Client: The site on my target, a bacterial DUF6985 domain-containing protein, mixes acidic side chains with exposed aromatic and aliphatic ones. How can a nanobody satisfy both kinds of surface?

The target sequence is: MLHDIFGEITFDIGWKRETDISLFGKNYTVKLKIQAYFEEDGITQEQEKSYLAYREDEAGKLHAAEALLRSYSDAPTTRFCPKTLLFGRDGSCALLFDDVEEPEEGIAVCLLPEEKVVSQDEYL

The starting nanobody is: QVQLQESGGGLVQAGGSLRLSCAVSGIGLKIYDVYWYRQAPGKQRELVAIILKNGETLYADSAKGRFTISRDNTKNTVYLQMDNLKPEDTAVYYCNAKRGGVEYWGQGTQVTVSS

Predicted starting complex, target first:
């Protein structure tokens, strides 16, 4: 489907497309995901608002994520691999990472409404 | 080593019932959300029902009032009770277990509903 704000997205356990981000000077292709359980649930106004806020200051948000990851690990680029930029139904936004030290759990770097690191078990 | 195995599918007449099972080995199901999907020939895979790790259940509109998802953590198994079946429920049914950054899929079980 073509969305006015998100561009061309498909539904498969949420609305999805690929997007590129830069972290620690490296480029990554990650999944942009707009959370929904069922296609009929649609996309919320809060999801649109949080995406627009993220896009307005993407560089600032990604720099904040880098700082959080550095405070969490001495070697963040070898430990963490970004996989998903997630927009929750309430307007929350987080960048989800695989974690080589905790591969079943991973971490979430929260960007909206507040900046913090939590486990993916806690966040999801 | 993690395996999800669906069973309980088969041929049933319209108005009938089936109970699908998703038996899980290699992980403890208690900390996973479990999803039932279905895919009919030539159609997109669609989510039918969810049971969250906290016990909360959610259903697609097409399943509400007819299907019931449940979990038995002591048997490491999730069930989908399907009542008042219709020909349009004919599909391969898949279970999916999801936690944090991982997910696991079963191989599917065929459900065929004849008129």
């Amino acid at each position: 489907m073509l969305h006015d704000i998100f561009g061309e997205i498909t539904f498969d356990i949420g609305w999805k497309r690929e997007t590129d981000i830069s972290l620690f000077g490296k480029n990554y292709t990650v999944k942009l995901k707009i959370q929904a359980y069922f296609e009929e649930d649609g996309i919320t106004q809060e999801q649109e608002k949080s995406y627009l806020a993220y896009r307005e200051d993407e560089a600032g948000k990604l720099h904040a994520a880098e700082a959080l990851l550095r405070s969490y690990s001495d070697a963040p680029t070898t430990r963490f691999c970004p996989k998903t930029l997630l927009f929750g139904r309430d307007g929350s936004c987080a960048l989800l990472f695989d974690d080589v030290e905790e591969p079943e759990e991973g971490i979430a770097v929260c960007l909206l409404p507040e900046e913090k690191v939590v486990s993916q078990d806690e966040y999801l | 080593q993690v395996q999800l195995q669906e069973s309980g599918g088969g041929l049933v007449q319209a108005g009938g019932s089936l109970r699908l099972s998703c038996a899980v080995s290699g992980i403890g199901l208690k900390i996973y959300d479990v999803y039932w999907y279905r895919q009919a020939p030539g159609k997109q895979r669609e989510l039918v029902a969810i049971i969250l790790k906290n016990g909360e259940t959610l259903y697609a509109d097409s399943a509400k009032g007819r299907f019931t998802i449940s979990r038995d953590n002591t048997k490491n198994t999730v069930y989908l009770q399907m009542d008042n079946l219709k020909p349009e429920d004919t599909a391969v049914y898949y279970c999916n277990a999801k936690r944090g950054g991982v997910e696991y899929w079963g191989q599917g079980t065929q459900v065929t509903v004849s008129s």

Consultant: Burying a charge costs hydration, while nonpolar surface needs a close fit. The structures and binding effects here are all model predictions, and experiments might disagree. Numbering is sequential along each chain, not by an antibody scheme.

Initially, binder Tyr35, Leu47, Ile50, Leu58 and Ala60 cover the target's Tyr37 and Phe38. In CDR3, binder Arg99 forms salt bridges with target Glu104 and Asp121.

Client: Is this binder improved by p.Gly101Leu?

Consultant: It appears so in the predictions. The CDR3 glycine only grazes the target, whereas leucine rests against target Asp98, Glu105, Gly106 and Gln120, with a backbone hydrogen bond to Glu104. It probably fills unused space. This mutant becomes the baseline, the design that further substitutions build on.

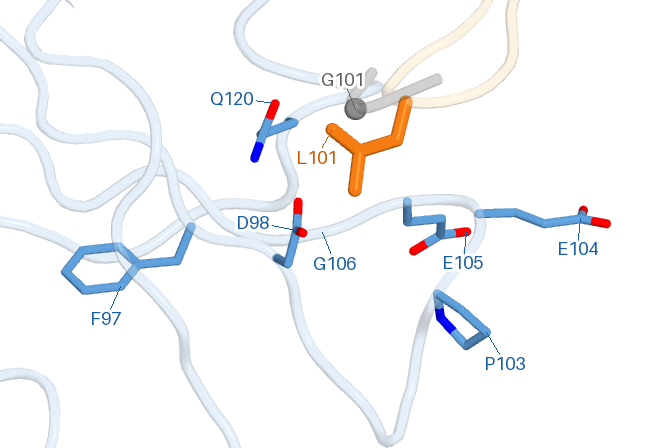
Binder p.Gly101Leu near target Asp98, Glu105 and Gln120, with the old side chain gray, the new one orange and target residues blue. In every panel, a dashed line is a polar contact in that particular model; only those that persist from model to model count as bonds in the text.

Client: Is the mutant with p.Tyr35Trp, p.Tyr59Ser and p.Arg99His worth pursuing?

Consultant: No, it is predicted to bind far worse, and no reliable complex emerges. Losing binder Arg99's salt bridges is a plausible cause, but the changes in CDR1 and CDR2 could contribute.

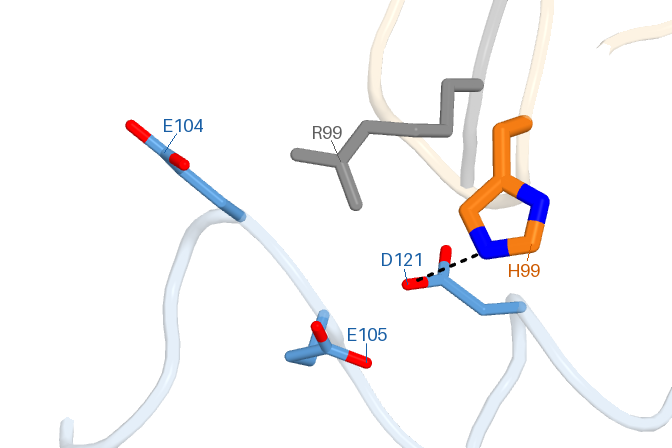
Binder p.Arg99His with target Glu104, Glu105 and Asp121.

Client: Are p.Ile50Val, p.Leu52Ile and p.Leu58Ile together likely to hurt the interaction?

Consultant: No, predicted binding stays about the same. These CDR2 residues remain nonpolar and near target Tyr37, although the shorter Val50 no longer reaches target Phe38. The patch seems to tolerate modest reshaping. The baseline stands.

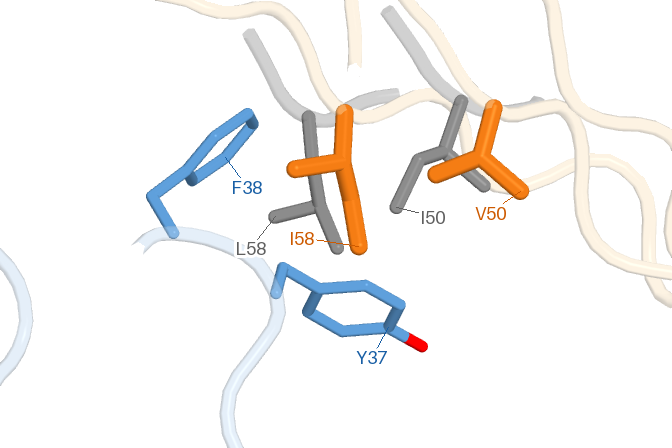
Binder p.Leu58Ile and p.Ile50Val with target Tyr37 and Phe38.

Client: Would p.Ile50Tyr strengthen the grip?

Consultant: No, the predicted grip weakens sharply, with no dependable pose. Binder Ile50 lies against target Tyr37 and Phe38, where a smaller residue seems acceptable but a tyrosine ring probably lacks room.

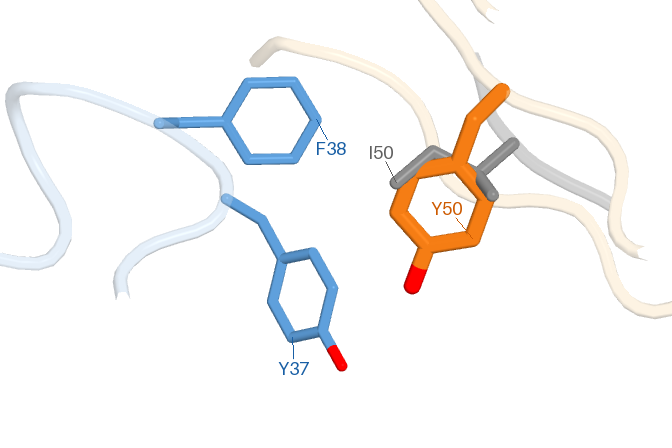
Binder p.Ile50Tyr with target Tyr37 and Phe38.

Client: Does it bind better with p.Lys98Leu, p.Arg99Ile and p.Leu101Phe?

Consultant: No, far worse in the model, which cannot place it convincingly. CDR3 loses two positive charges, including the bridging Arg99, and gains bulk at 101. Their separate effects are unknown.

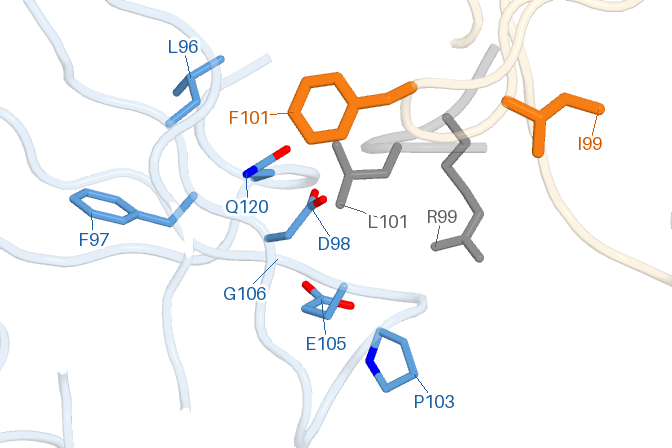
Binder p.Leu101Phe and p.Arg99Ile near target Leu96, Asp98, Glu105 and Gln120.

Client: Is it improved by p.Arg99Thr alone?

Consultant: It appears not; predicted binding worsens. Threonine hydrogen-bonds to target Asp121, but the salt bridges to that residue and Glu104 are gone. A short, neutral side chain presumably cannot serve both carboxylates.

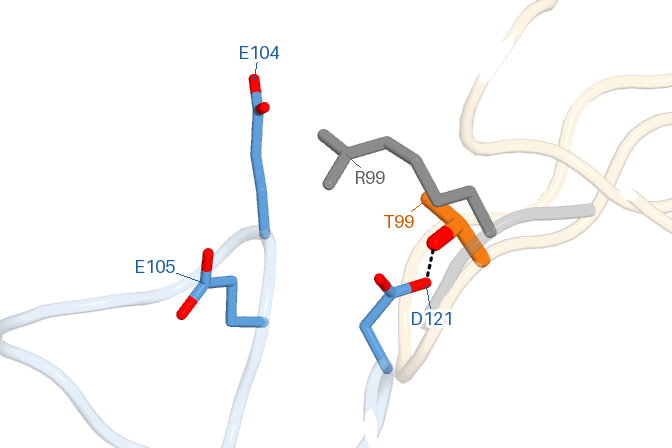
Binder p.Arg99Thr with target Glu104, Glu105 and Asp121.

Client: Is p.Gly100Lys worth pursuing?

Consultant: No, it is expected to bind worse. Where the CDR3 glycine makes little contact, lysine gains a salt bridge to target Glu105 and backbone hydrogen bonds. However, binder Arg99 loses its packing on target Asp121, and binder Leu101 leaves target Gln120. The added side chain may displace its neighbors.

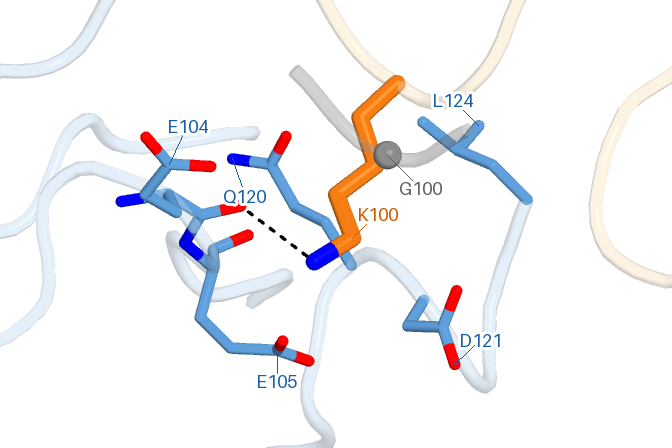
Binder p.Gly100Lys near target Glu104, Glu105 and Asp121.

Client: Are p.Ile31Arg, p.Tyr35Ala and p.Lys98Arg together likely to hurt?

Consultant: No, they are predicted to help, and this becomes the baseline. Binder positions 31 and 98 previously have no lasting contact. Now Arg31 in CDR1 bridges to target Glu105 and Asp121, and Arg98 lies against target Ile13. Binder Ala35 gives up contact with target Tyr37, which binder Leu52 picks up. Charge pairing may contribute, but no single substitution can take the credit.

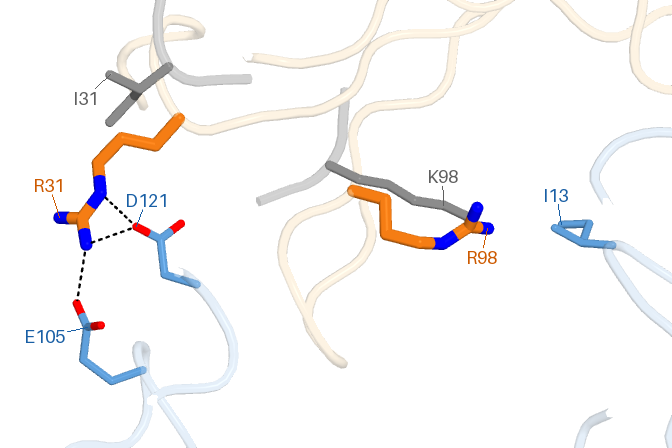
Binder p.Ile31Arg and p.Lys98Arg with target Ile13, Glu105 and Asp121.

Client: Would p.Arg31Ile, p.Lys53Ala and p.Leu101Lys strengthen the grip?

Consultant: No, the modelled grip weakens. Binder positions 31 and 53 both lose salt bridges to target Asp121. Binder Lys101 pairs with target Asp98 but abandons leucine's packing on target Lys83 and Leu96, apparently a poor overall trade.

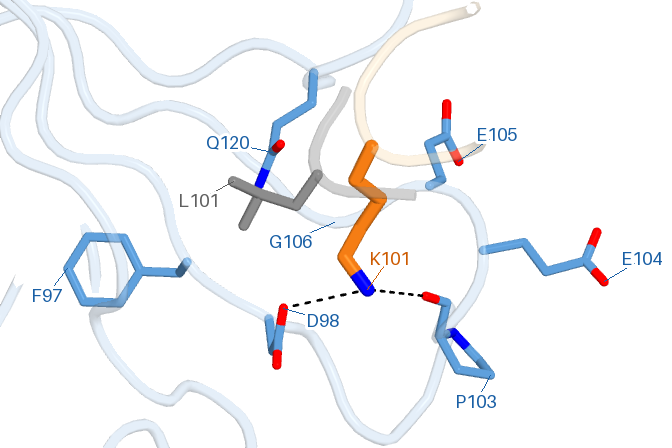
Binder p.Leu101Lys near target Asp98, Pro103, Glu105 and Gln120.

Client: Does it bind better with p.Val102Leu?

Consultant: Yes, better by prediction, so it is the new baseline. Valine only brushes target Pro103 and Glu104, while leucine settles against Glu104. Binder Arg99 regains its salt bridge there, and binder Leu101 reaches target Phe97. The longer side chain may seat CDR3 more snugly, outweighing lost contacts with target Glu40.

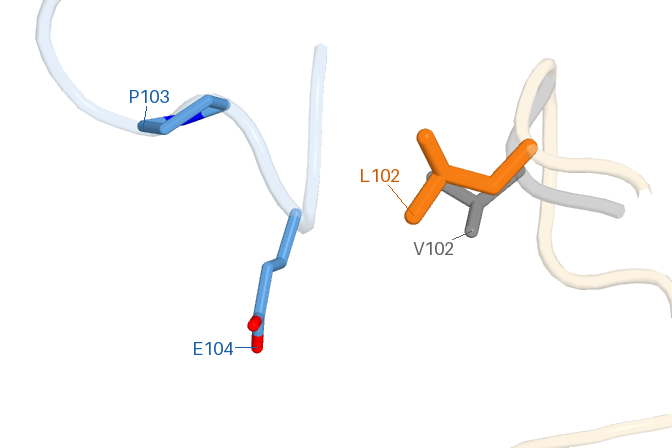
Binder p.Val102Leu with target Pro103 and Glu104.

Client: Is it improved by p.Gly100Leu?

Consultant: It appears not; predicted binding worsens greatly. Leucine adds packing on target Gln120 and Leu124, but binder Arg99 loses its bridge to target Glu104, and binder Leu101 its hydrogen bond to Gln120. As with lysine, the loop seems to need glycine's small size or backbone freedom.

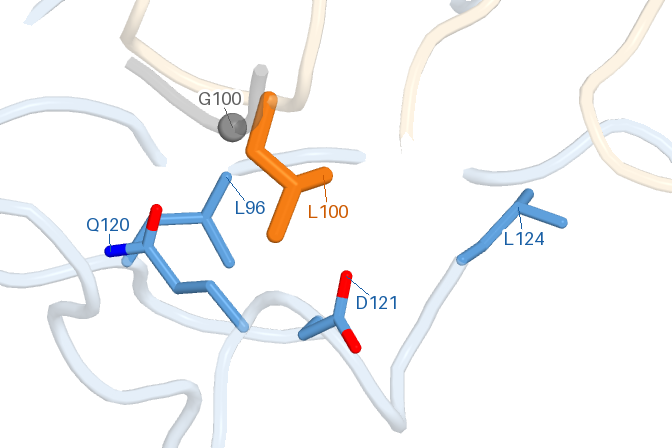
Binder p.Gly100Leu near target Gln120, Asp121 and Leu124.

Client: Is the mutant with p.Arg31His, p.Leu52Gln and p.Leu58Ala worth pursuing?

Consultant: No, its computed binding is far worse. Binder His31 loses the salt bridge to target Asp121. Target Tyr37 loses packing from both leucines and gains only a hydrogen bond from binder Gln52. Either loss could matter.

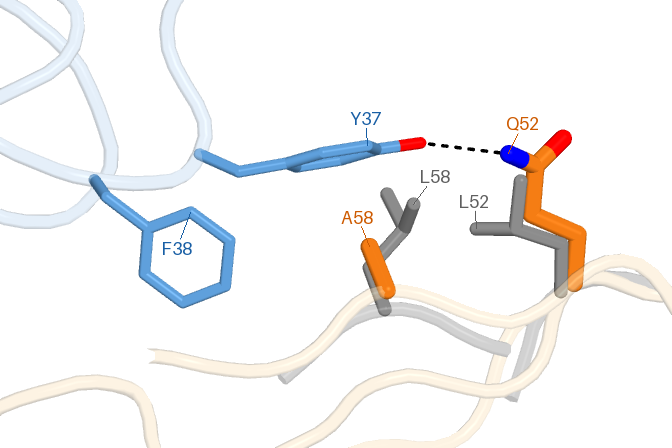
Binder p.Leu58Ala and p.Leu52Gln with target Tyr37 and Phe38.

Client: Are p.Tyr59Ile, p.Arg98Val and p.Arg99His together likely to hurt?

Consultant: Yes, badly, according to the model. Binder position 59 stays peripheral, but Val98 loses target Ile13, and His99 only rests against target Asp121, without salt bridges. The CDR3 changes are the likelier cause.

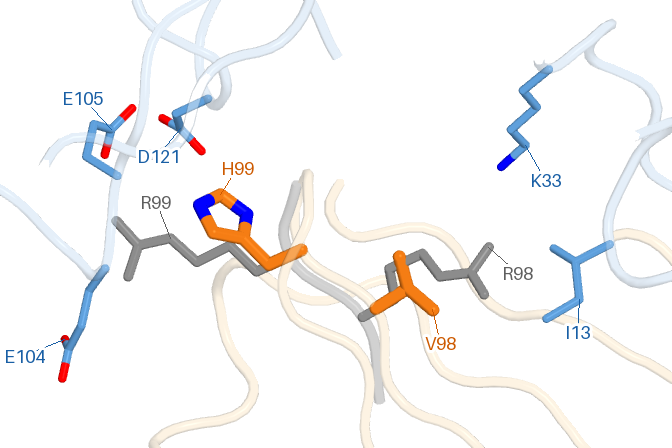
Binder p.Arg99His and p.Arg98Val near target Ile13, Glu104 and Asp121.

Client: Would p.Arg99His by itself strengthen the grip?

Consultant: No, it alone greatly weakens the predicted grip. Both of arginine's salt bridges go, as does its hydrogen bond to the backbone of target Glu104. Histidine is shorter and mostly uncharged at neutral pH, so reach and charge probably both matter.

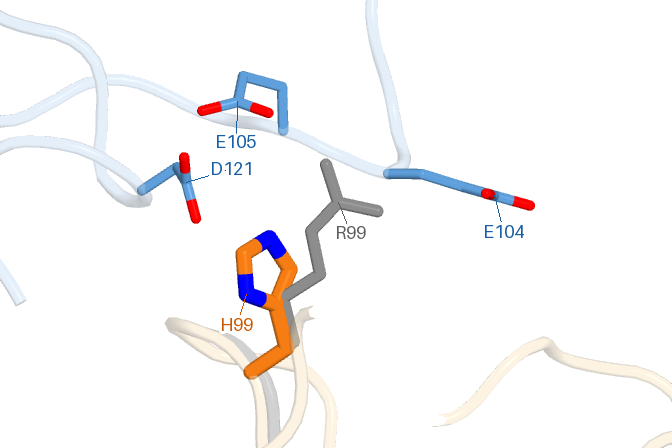
Binder p.Arg99His with target Glu104, Glu105 and Asp121.

Client: Does it bind better with p.Leu52Met, p.Tyr59Ile and p.Leu101Arg?

Consultant: No, far worse by prediction. The CDR2 contacts change little. Binder Arg101 bridges to target Asp98 but gives up Lys83, Leu96 and Phe97, while binder Arg98 and Arg99 also lose contacts. This suggests that 101 suits a nonpolar residue, though the substitution is not isolated.

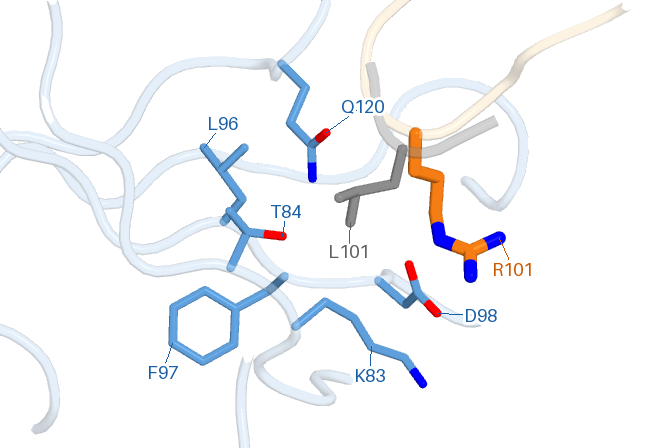
Binder p.Leu101Arg near target Lys83, Leu96, Phe97 and Asp98.

Client: Is it improved by p.Lys53Arg, p.Arg98Ser and p.Leu102Val?

Consultant: It appears not; modelled binding worsens. Binder Arg53 bridges to target Asp121, but Ser98 loses target Ile13, and Val102 slips off target Glu104. Undoing the earlier gain at 102 may explain part of the decline.

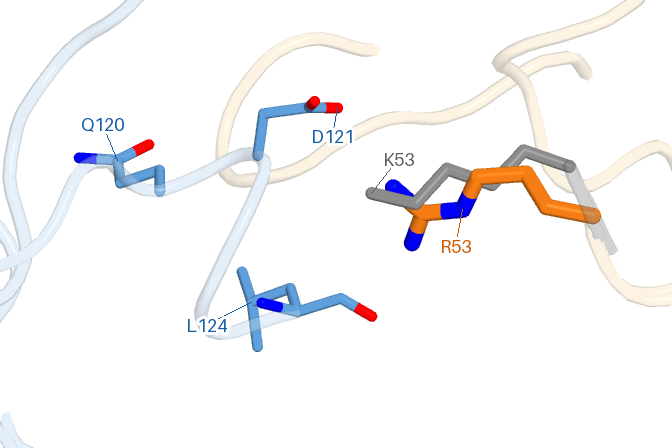
Binder p.Lys53Arg with target Gln120, Asp121 and Leu124.

Client: Is p.Lys53Tyr worth pursuing?

Consultant: No, it is predicted to bind far worse. The CDR2 lysine hydrogen-bonds to the backbone of target Asp121, whereas tyrosine merely skims target Leu124. Binder Arg99 also loses its bridge to target Glu104. A flexible cation probably suits this acidic edge better than a ring.

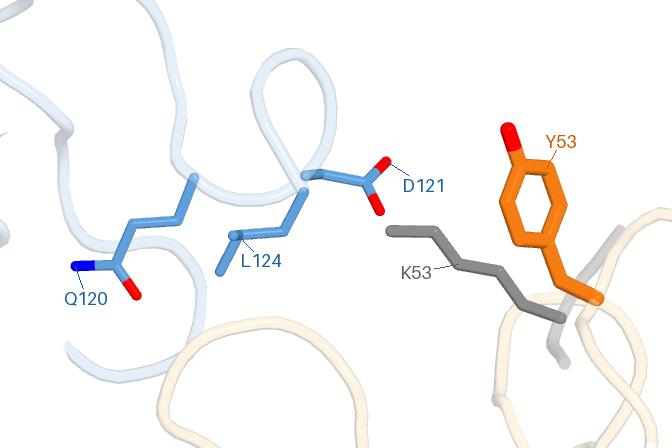
Binder p.Lys53Tyr with target Gln120, Asp121 and Leu124.

Client: Is p.Arg99Glu likely to hurt?

Consultant: Yes, predicted binding suffers greatly, and no credible pose remains. A negative charge replaces the positive partner of target Glu104 and Asp121, so repulsion probably adds to the loss of the salt bridges.

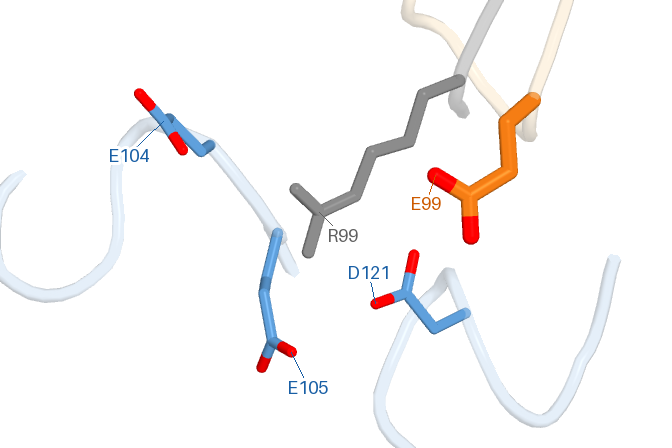
Binder p.Arg99Glu with target Glu104, Glu105 and Asp121.

Client: Would p.Leu52Phe strengthen the grip?

Consultant: No, predicted binding stays roughly where it is. Phenylalanine lies against target Tyr37 as leucine does, but binder Ile50 loses that contact, so any gain may be offset. The baseline keeps leucine.

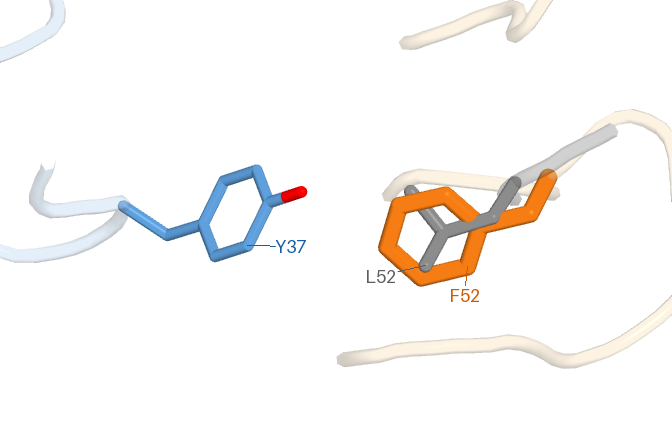
Binder p.Leu52Phe with target Tyr37.

Client: Which design comes out best?

Consultant: The one carrying p.Ile31Arg, p.Tyr35Ala, p.Lys98Arg, p.Gly101Leu and p.Val102Leu. It is predicted to bind far better than the starting nanobody, with a confidently modelled interface.

Its sequence is: QVQLQESGGGLVQAGGSLRLSCAVSGIGLKRYDVAWYRQAPGKQRELVAIILKNGETLYADSAKGRFTISRDNTKNTVYLQMDNLKPEDTAVYYCNARRGLLEYWGQGTQVTVSS

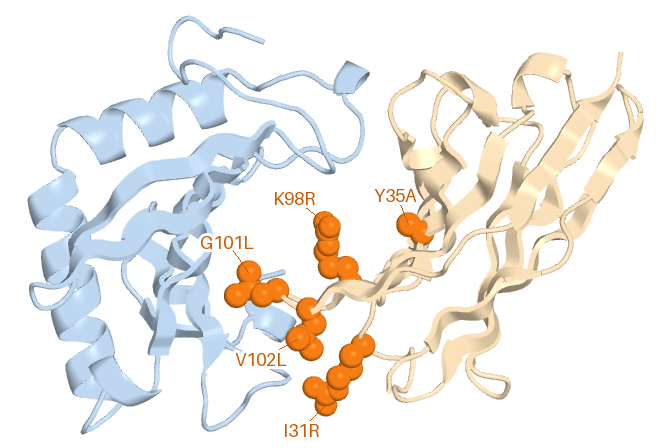
The final complex, with the target pale blue, the binder pale orange and side chains that differ from the start as orange spheres.

Client: So what does this target want from a binder?

Consultant: The predictions favor long, positive side chains facing target Glu104 and Asp121, above all binder Arg99, supported by Lys53 and probably Arg31. They favor leucine at binder 101, against target Lys83, Leu96 and Phe97, and at 102, against target Glu104, with glycine kept at 100.

Target Tyr37 and Phe38 take nonpolar cover from binder Leu47, Ile50, Leu52, Leu58 and Ala60. Target Ile13 is covered by the binder's own Tyr37, Arg98 and Trp105.

The predictions disfavor replacing binder Arg99, tyrosine at 50 or 53, a large side chain at 100 and, less certainly, charge at 101. Even on this acidic surface, a new salt bridge is not expected to pay if it disrupts the packing around it.